# Reshaping a nanobody against a HicB-like antitoxin

The starting design was a 121-residue nanobody that sat with all three of its binding loops, the CDRs, against a HicB-like antitoxin domain protein from Aerococcus. Every structure and outcome described here was computed, and none was measured in an experiment.

Target sequence: MYLYYAIFTPSAGQFAIEFPDLEGAFSCGEDMDEALYMAKDLLEGWLIIAEEEGDPIPTPSLPDDLLVPEDALVLPIEVDLAQAKKKHFPSAE

Starting nanobody: QVQLQESGGGLVQPGGSLRLSCAASGFTFSKNYMYWVRQAPEKGLEWVSTISTLGRTTYYADSVKGRFTVSRDNAKNTLYLQMNSLKPEDAAQYYCAKLESGATGIIELYRGQGTQVTVSS

This is the structural model for those sequences.
Amino acid sequence: MYLYYAIFTPSAGQFAIEFPDLEGAFSCGEDMDEALYMAKDLLEGWLIIAEEEGDPIPTPSLPDDLLVPEDALVLPIEVDLAQAKKKHFPSAE
Amino acid sequence: QVQLQESGGGLVQPGGSLRLSCAASGFTFSKNYMYWVRQAPEKGLEWVSTISTLGRTTYYADSVKGRFTVSRDNAKNTLYLQMNSLKPEDAAQYYCAKLESGATGIIELYRGQGTQVTVSS
């Protein structure tokens, strides 16, 4: 089980998404429901690739340690990596 | 340092097909969401497609759904756009793009030089 905080920044009626602890982890969504879905998908993919490639997985920052723009939301995103792998790579022969 | 190099554009008849490629370097391609955007004359930048890091989740603008297919090969650091049933309104400069952190934490779109798609009757 992994938990990382994502920053959701409103911009032009949409949301920009960033995981500050994770290199290259950016996405966006048209509304908050899509943004939450995108954040979870982004974290799942990032962790699967990091494990597959043997990359170090960073220790999550506490929300108080993040540099957060005034208009942004900070939300925890949780991933069970075993479930994420099963979801993205169902058994195939 | 980040580089995105699009290719595969050209002239095609209505109803024809093209396959665009984008060679990526200078960043960890596999850990980045990737985007196709396009710009026609006298129009702003238009989002075309999004693909997740694993390539398993794809999104399309309504104007291209069912005709365009985005894919990626993370081992080759390459993004693709298969364009079928091309229409005159698809004519544009097509850009491969990623999001990145700009100065002061502003998230910005970085795009390559683009490749021209022309659809002639």
């Amino acid at each position: 089980m992994y938990l990382y905080y994502a920053i959701f920044t409103p911009s032009a009626g949409q949301f920009a998404i960033e995981f500050p602890d994770l290199e290259g982890a950016f996405s966006c969504g048209e509304d908050m429901d899509e943004a939450l879905y995108m954040a979870k998908d982004l974290l799942e993919g990032w962790l699967i690739i990091a494990e597959e490639e043997g990359d170090p997985i960073p220790t999550p920052s506490l929300p108080d340690d993040l540099l957060v723009p005034e208009d942004a939301l900070v939300l925890p995103i949780e991933v069970d990596l075993a479930q994420a792998k099963k979801k993205h790579f169902p058994s195939a022969e | 340092q980040v580089q995105l190099q699009e290719s595969g554009g050209g002239l095609v008849q209505p109803g024809g097909s093209l396959r665009l490629s984008c060679a990526a370097s200078g960043f960890t391609f596999s850990k980045n969401y990737m985007y196709w955007v396009r710009q026609a004359p006298e129009k702003g930048l238009e989002w075309v497609s999004t693909i997740s890091t694993l390539g398993r989740t794809t999104y399309y603008a309504d104007s291209v759904k069912g005709r365009f297919t985005v894919s990626r090969d993370n081992a080759k650091n390459t993004l693709y756009l298969q364009m079928n049933s091309l229409k005159p309104e698809d004519a544009a400069q097509y850009y491969c793009a990623k999001l990145e952190s700009g100065a002061t934490g502003i998230i910005e779109l970085y795009r390559g030089q683009g490749t021209q798609v022309t659809v002639s009757s």

Residues are numbered sequentially along each chain, without an antibody numbering scheme. CDR1 and CDR2 lay mostly against a helical stretch of the target running from Met38 to Ala50, with CDR2 also reaching the target's His88 and Phe89. CDR3 rested on the strands around the target's Phe26. Each new design was made from, and compared with, the best one so far, called the reference.

## Lys31→Leu/Ile107→Met

The first design changed two loops. In CDR1, Lys31 lay against the target's Trp46, Ile49 and Ala50 and formed a salt bridge with its Asp55. In CDR3, Ile107 touched the target's Ala16 and Phe26.

The pair was strongly disfavored by the calculation and was dropped. No reliable bound arrangement emerged, so there were no new contacts to inspect. Leucine cannot reproduce lysine's charge pairing, which may have mattered, but either replacement could have been responsible.

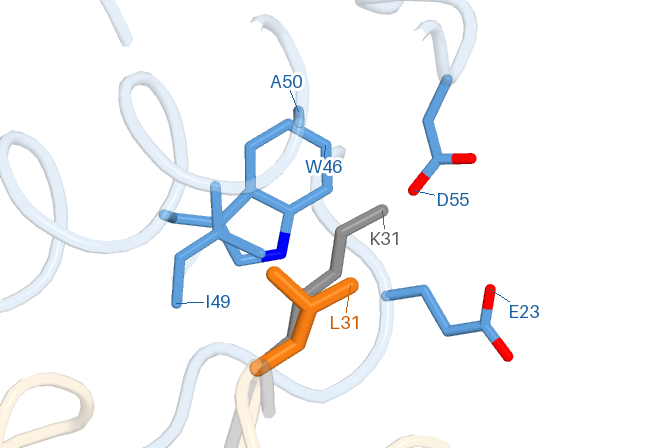
Lys31→Leu near the target's Trp46, Ile49, Ala50 and Asp55, with the old side chain in gray, the new one in orange and target residues in blue. Dashes in these pictures mark polar contacts in a single prediction; the text goes by what most predictions agree on, which may be fewer bonds.

## Arg56→Ser

Arg56, in CDR2, made a hydrogen bond to the backbone of the target's His88 and leaned on the neighboring Phe89. It was replaced with the much shorter serine.

This design ranked worse, and the starting sequence remained the reference. Ser56 still formed a hydrogen bond with His88 but did not pack against Phe89. That lost packing may have contributed to the decline.

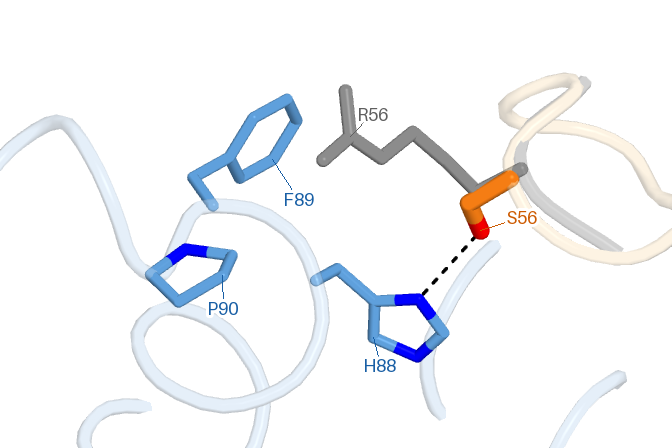
Arg56→Ser beside the target's His88, Phe89 and Pro90.

## Ser30→Arg

In CDR1, Ser30 touched only the target's Ile49. Arginine put a long, positively charged side chain in its place.

Predicted affinity increased, and this design became the reference. Arg30 kept the Ile49 contact, extended to the target's Glu53 and formed a salt bridge with its Asp55. Arginine plausibly suited this spot because its hydrocarbon stem can lie on a nonpolar surface while its tip reaches acidic groups beyond.

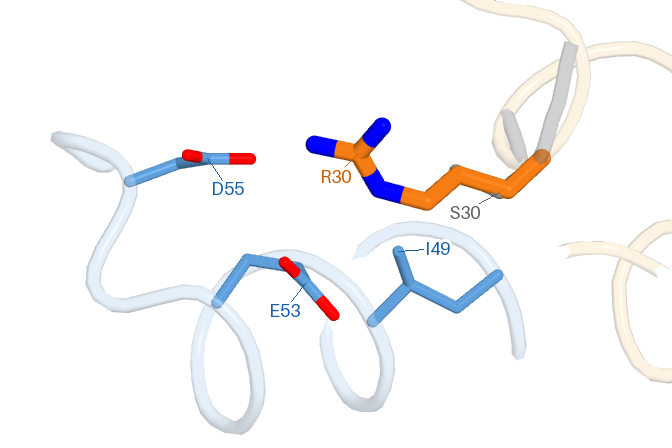
Ser30→Arg with the target's Ile49, Glu53 and Asp55.

## Arg56→Tyr/Thr57→Ser

Two neighbors in CDR2 changed together. In the reference, Arg56 made a hydrogen bond to the backbone of the target's His88, and Thr57 made one to the target's Asp41.

The result was far inferior by the score and was set aside. The calculation could not place the nanobody on the target with confidence. Serine retains threonine's hydroxyl, so the trouble might have come from the missing methyl group or from the bulky ring at position 56, but the two could not be separated.

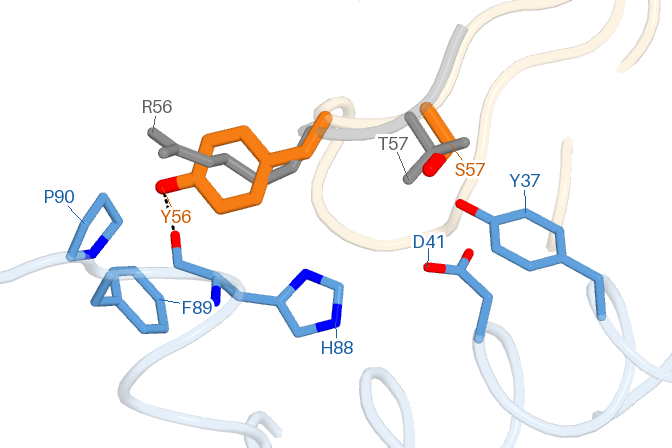
Arg56→Tyr/Thr57→Ser near the target's Tyr37, Asp41, His88 and Phe89.

## Thr53→Leu/Ser101→Arg

Thr53, in CDR2, only grazed a patch formed by the target's Leu42, Gly45, Trp46 and Ile49. Ser101, in CDR3, rested on the target's Phe26. Both received larger side chains.

The calculation favored this design, and both replacements were carried forward. Leu53 settled against the whole patch, while Arg101 exchanged the Phe26 contact for a salt bridge with the target's Glu18. Elsewhere, the nanobody's Thr28 gained a hydrogen bond to the target's Glu23. A glycine leaves a hollow on a helix surface, and leucine probably filled this nonpolar one better than threonine had. The new charge pair could also have helped, so the credit belonged to the two replacements jointly.

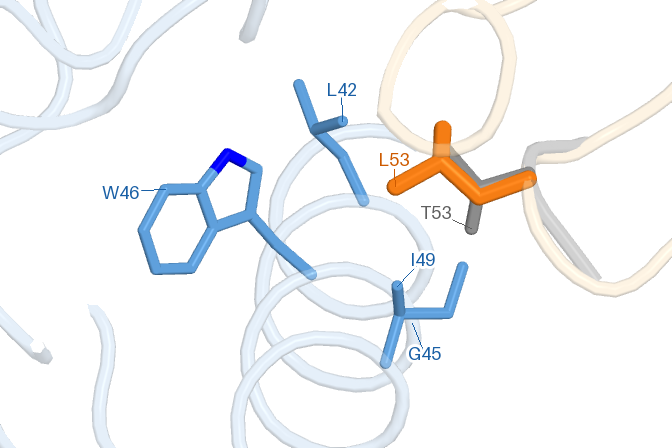
Thr53→Leu with the target's Leu42, Gly45, Trp46 and Ile49.

## Tyr33→Arg/Tyr35→Val

This design replaced two CDR1 tyrosines. Tyr33 lay against the target's Ser27 and Leu42 and made a hydrogen bond to its Asp41, whereas Tyr35 just brushed the target's Ser27 and Cys28.

Predicted affinity decreased sharply, so both tyrosines stayed. Arg33 touched Ser27 and formed a hydrogen bond with it, but engaged neither Leu42 nor Asp41. Val35 made no consistent contact, and the nanobody's Thr57 also lost its bond to Asp41. Losing both hydrogen bonds to that aspartate was a likely cost, although the smaller side chain at position 35 may have added to it.

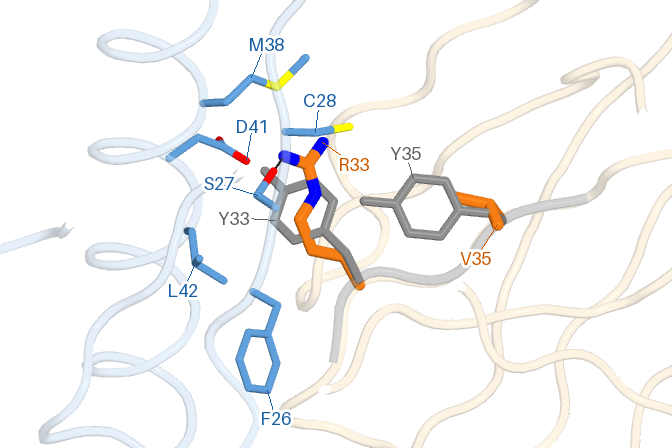
Tyr33→Arg/Tyr35→Val among the target's Ser27, Cys28, Asp41 and Leu42.

## Arg30→Ser

Position 30 went back to its original serine, now with Leu53 and Arg101 present. Arg30 had been touching the target's Ile49 and Glu53 and pairing with its Asp55.

The design ranked about level with the reference, which kept its arginine. Ser30 again touched only Ile49. The contacts did not explain why the earlier advantage had faded, though the improved interface may have depended less on this salt bridge. The value of a replacement can change with the sequence around it.

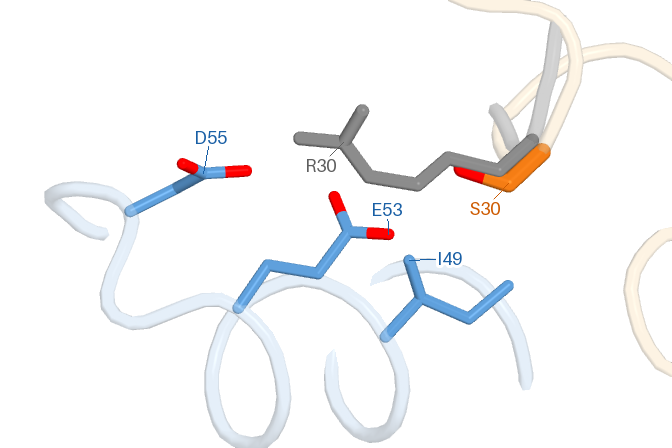
Arg30→Ser beside the target's Ile49, Glu53 and Asp55.

## Glu100→Val

Glu100, in CDR3, made only glancing contact with the target's Phe26. Valine removed its negative charge and offered a small nonpolar surface.

Predicted affinity was essentially unchanged, and the replacement was not kept. Val100 engaged Phe26 just as faintly, suggesting that this position contributed little to the interface with either side chain.

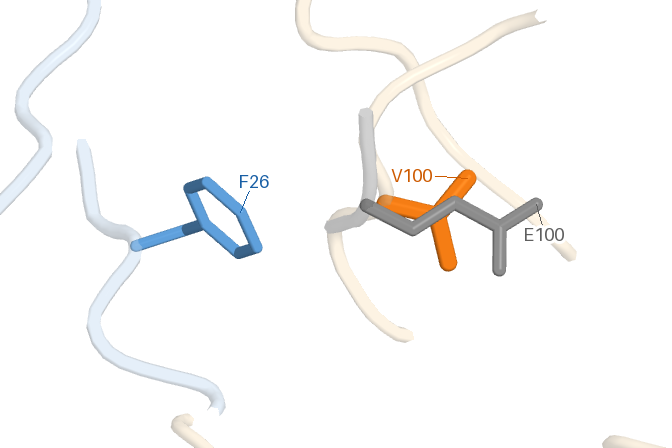
Glu100→Val next to the target's Phe26.

## Leu99→Ile/Ile107→Ala

Two nonpolar CDR3 residues changed, one in shape and one in size. Leu99 sat on the target's Phe26 and Ser27, while Ile107 covered its Ala16, Glu18 and Phe26.

This combination ranked far worse and was discarded. Ile99 and Ala107 both still touched Phe26, but each had lost its other partners. Alanine is short, and isoleucine branches closer to the backbone than leucine does, so together they probably covered too little of the strand surface.

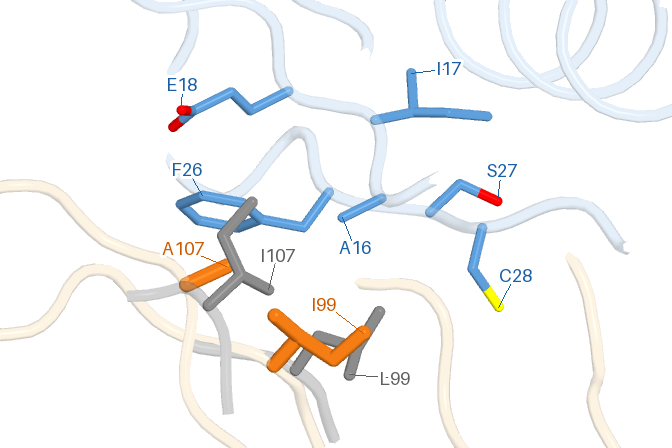
Leu99→Ile/Ile107→Ala with the target's Ala16, Glu18, Phe26 and Ser27.

## Leu54→Asn

In CDR2, Leu54 nestled among the target's Gly45, Ile48, Ile49, His88 and Phe89. Its replacement, asparagine, is similar in size but polar.

The change was computed to be highly unfavorable, and leucine was retained. Asn54 touched only Ile49, and the nanobody's Lys31 and Leu53 both lost their own packing against that target residue. An amide is costly to bury without hydrogen-bond partners, which likely made it a poor fit for this largely nonpolar site. The wider losses suggested that Leu54 also helped seat its neighbors.

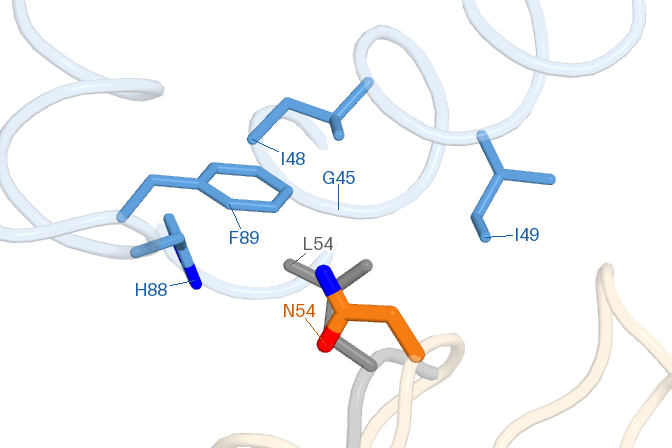
Leu54→Asn among the target's Gly45, Ile48, Ile49, His88 and Phe89.

## Leu99→Arg/Arg101→Tyr

This design moved a positive charge along CDR3. Beforehand, Leu99 lay on the target's Phe26 and Ser27, and Arg101 paired with its Glu18.

It was inferior by the score, leaving the reference in place. Arg99 touched the target's Phe26 and Cys28, while Tyr101 lay against Glu18 and Phe26 and made a hydrogen bond to the glutamate. The nanobody's Ile107 lost contact with the target's Ala16. The new contacts apparently did not make up for the lost salt bridge, the altered packing, or both.

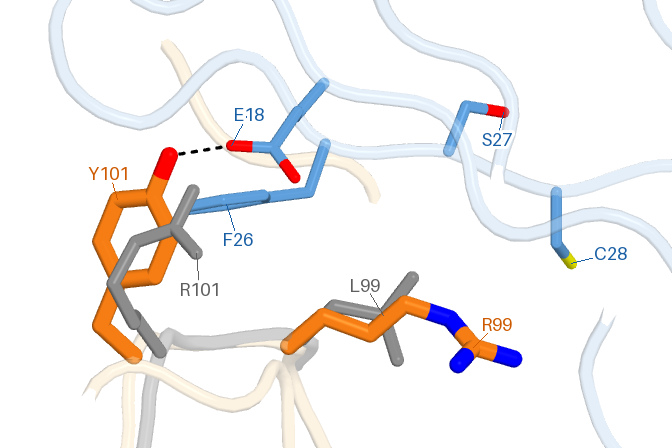
Leu99→Arg/Arg101→Tyr near the target's Glu18, Phe26, Ser27 and Cys28.

## Leu99→Glu

Here Leu99 changed alone, putting a negative charge where the nanobody met the target's Phe26 and Ser27.

Predicted affinity decreased, and the design was dropped. Glu99 held on to Phe26 but not Ser27, and the nanobody's Ile107 again came away from the target's Ala16. Every replacement of Leu99 so far had lost the Ser27 contact, hinting that leucine's shape mattered as well as its nonpolar character. Only this design tested the position in isolation.

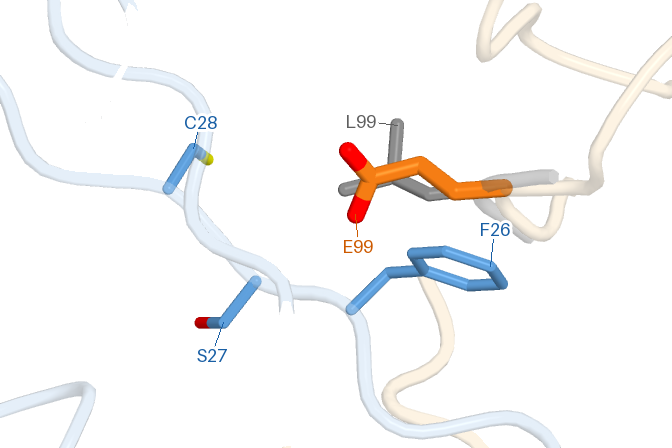
Leu99→Glu beside the target's Phe26, Ser27 and Cys28.

## Arg101→Asn

Arg101, the salt-bridge partner of the target's Glu18, was replaced with the shorter, neutral asparagine.

The calculation disfavored the change, so arginine stayed. Asn101 rested on the target's Phe26, and Glu18 lost both the salt bridge and its contact with the nanobody's Ile107. Asparagine probably offered too little in exchange for those interactions.

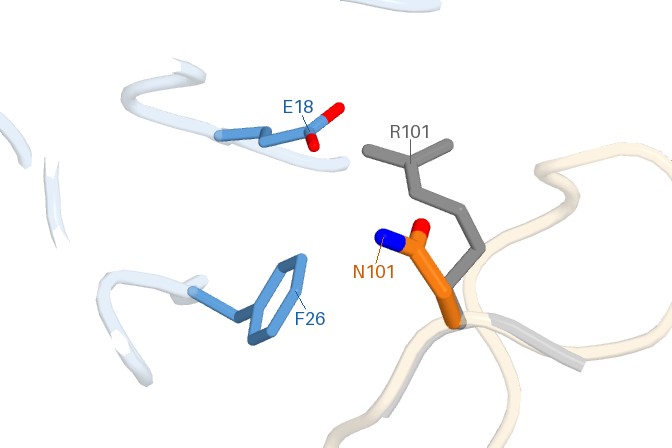
Arg101→Asn with the target's Glu18 and Phe26.

## Asn32→Thr/Arg101→Met

In CDR1, Asn32 lay against the target's Gly24. It was replaced along with Arg101, which was still paired with the target's Glu18.

The design was neither superior nor inferior by the score, and the reference stood. Thr32 hardly reached Gly24, and Met101 lay on the target's Phe26. The nanobody's Tyr35 and Leu99 gained packing against the target's Cys28, while its Thr28 and Ile107 lost their contacts with the target's Glu23 and Glu18, respectively. The added packing may have balanced the losses. In this combination, at least, the salt bridge was dispensable.

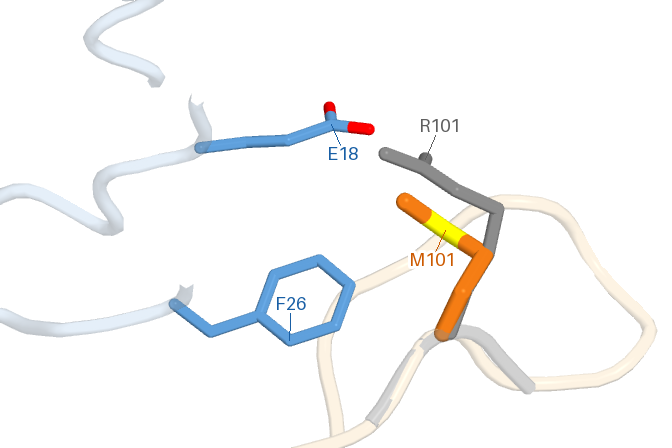
Arg101→Met near the target's Glu18 and Phe26.

## Tyr35→Leu/Tyr59→Met

Two aromatic residues gave way to nonaromatic ones. Tyr35 skimmed the target's Ser27 and Cys28, and Tyr59, in CDR2, leaned on its Met38.

The pair ranked worse and was not carried forward. Leu35 had no stable contact with the target, while Met59 still touched Met38. These modest differences did not clearly explain the result. Either ring might have supplied a better surface or supported the nanobody's own loops.

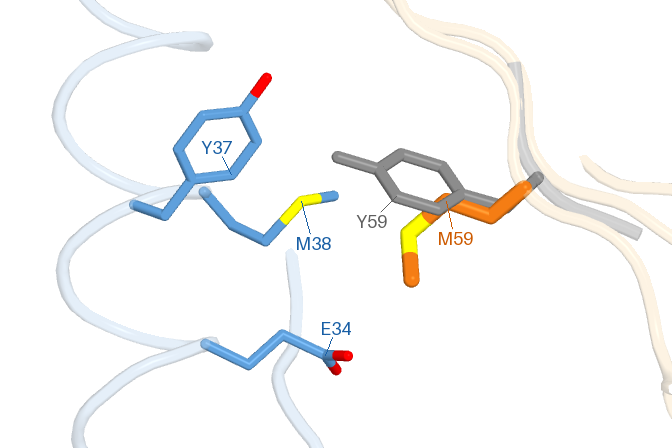
Tyr59→Met beside the target's Glu34, Tyr37 and Met38.

## Arg56→Asp

Arg56 was making a hydrogen bond to the backbone of the target's His88. Aspartate shortened the side chain and reversed its charge.

The replacement was computed to be favorable, and this design became the reference. Asp56 formed a hydrogen bond with His88, but it also sat near the like charge of the target's Asp41, and the nanobody's Ile107 lost contact with the target's Ala16. The contacts alone therefore did not account for the gain. Serine had also bonded to His88, in an earlier background, and ranked worse, so one possibility is that a carboxylate made a better partner for the histidine.

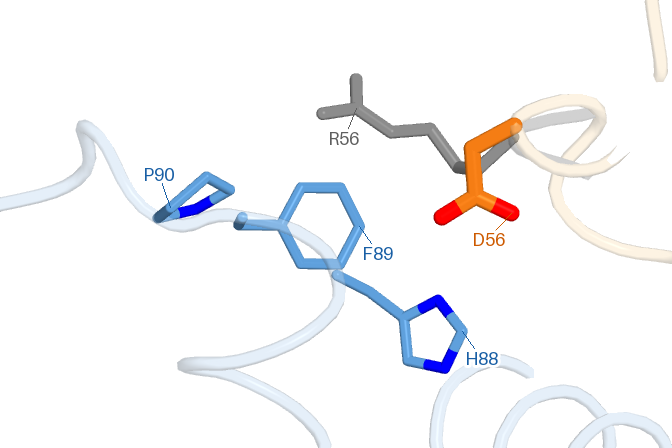
Arg56→Asp with the target's His88, Phe89 and Pro90.

## The final design: Ser30→Arg/Thr53→Leu/Arg56→Asp/Ser101→Arg

The best design overall carried these four replacements. It ranked far better than the starting nanobody, and its interface was predicted with confidence.

Final nanobody: QVQLQESGGGLVQPGGSLRLSCAASGFTFRKNYMYWVRQAPEKGLEWVSTISLLGDTTYYADSVKGRFTVSRDNAKNTLYLQMNSLKPEDAAQYYCAKLERGATGIIELYRGQGTQVTVSS

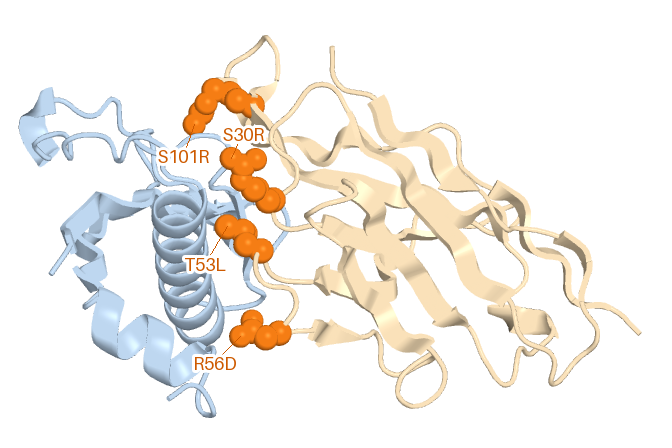
The whole final complex, with the target in pale blue, the nanobody in pale orange and the side chains that differ from the start as orange spheres.

## What this target wants from a binder

On the target's helical face, the predictions favored nonpolar side chains around Gly45 and Ile49. The nanobody's Leu54 had the clearest support, and Leu53 arrived beside it as half of a favored pair. Around them, the best design kept Lys31 against the target's Trp46 and Asp55, Tyr59 on its Met38, and Tyr33 and Thr57 bonded to its Asp41, although those positions were only tested in pairs.

On the strands, the predictions favored covering the target's Phe26 and its neighbors with the nanobody's Leu99 and Ile107. Position 101 did well with arginine reaching the target's Glu18, though methionine matched it when combined with Thr32. Aspartate was the preferred residue tried at position 56, next to the target's His88. Arginine at position 30 helped early but mattered little later, and position 100 accepted glutamate or valine.

The predictions argued against a polar amide at position 54, a negative charge at 99, serine at 56 and asparagine at 101. They also disfavored paired changes that removed the nanobody's interface tyrosines or reduced the area that CDR3 covered.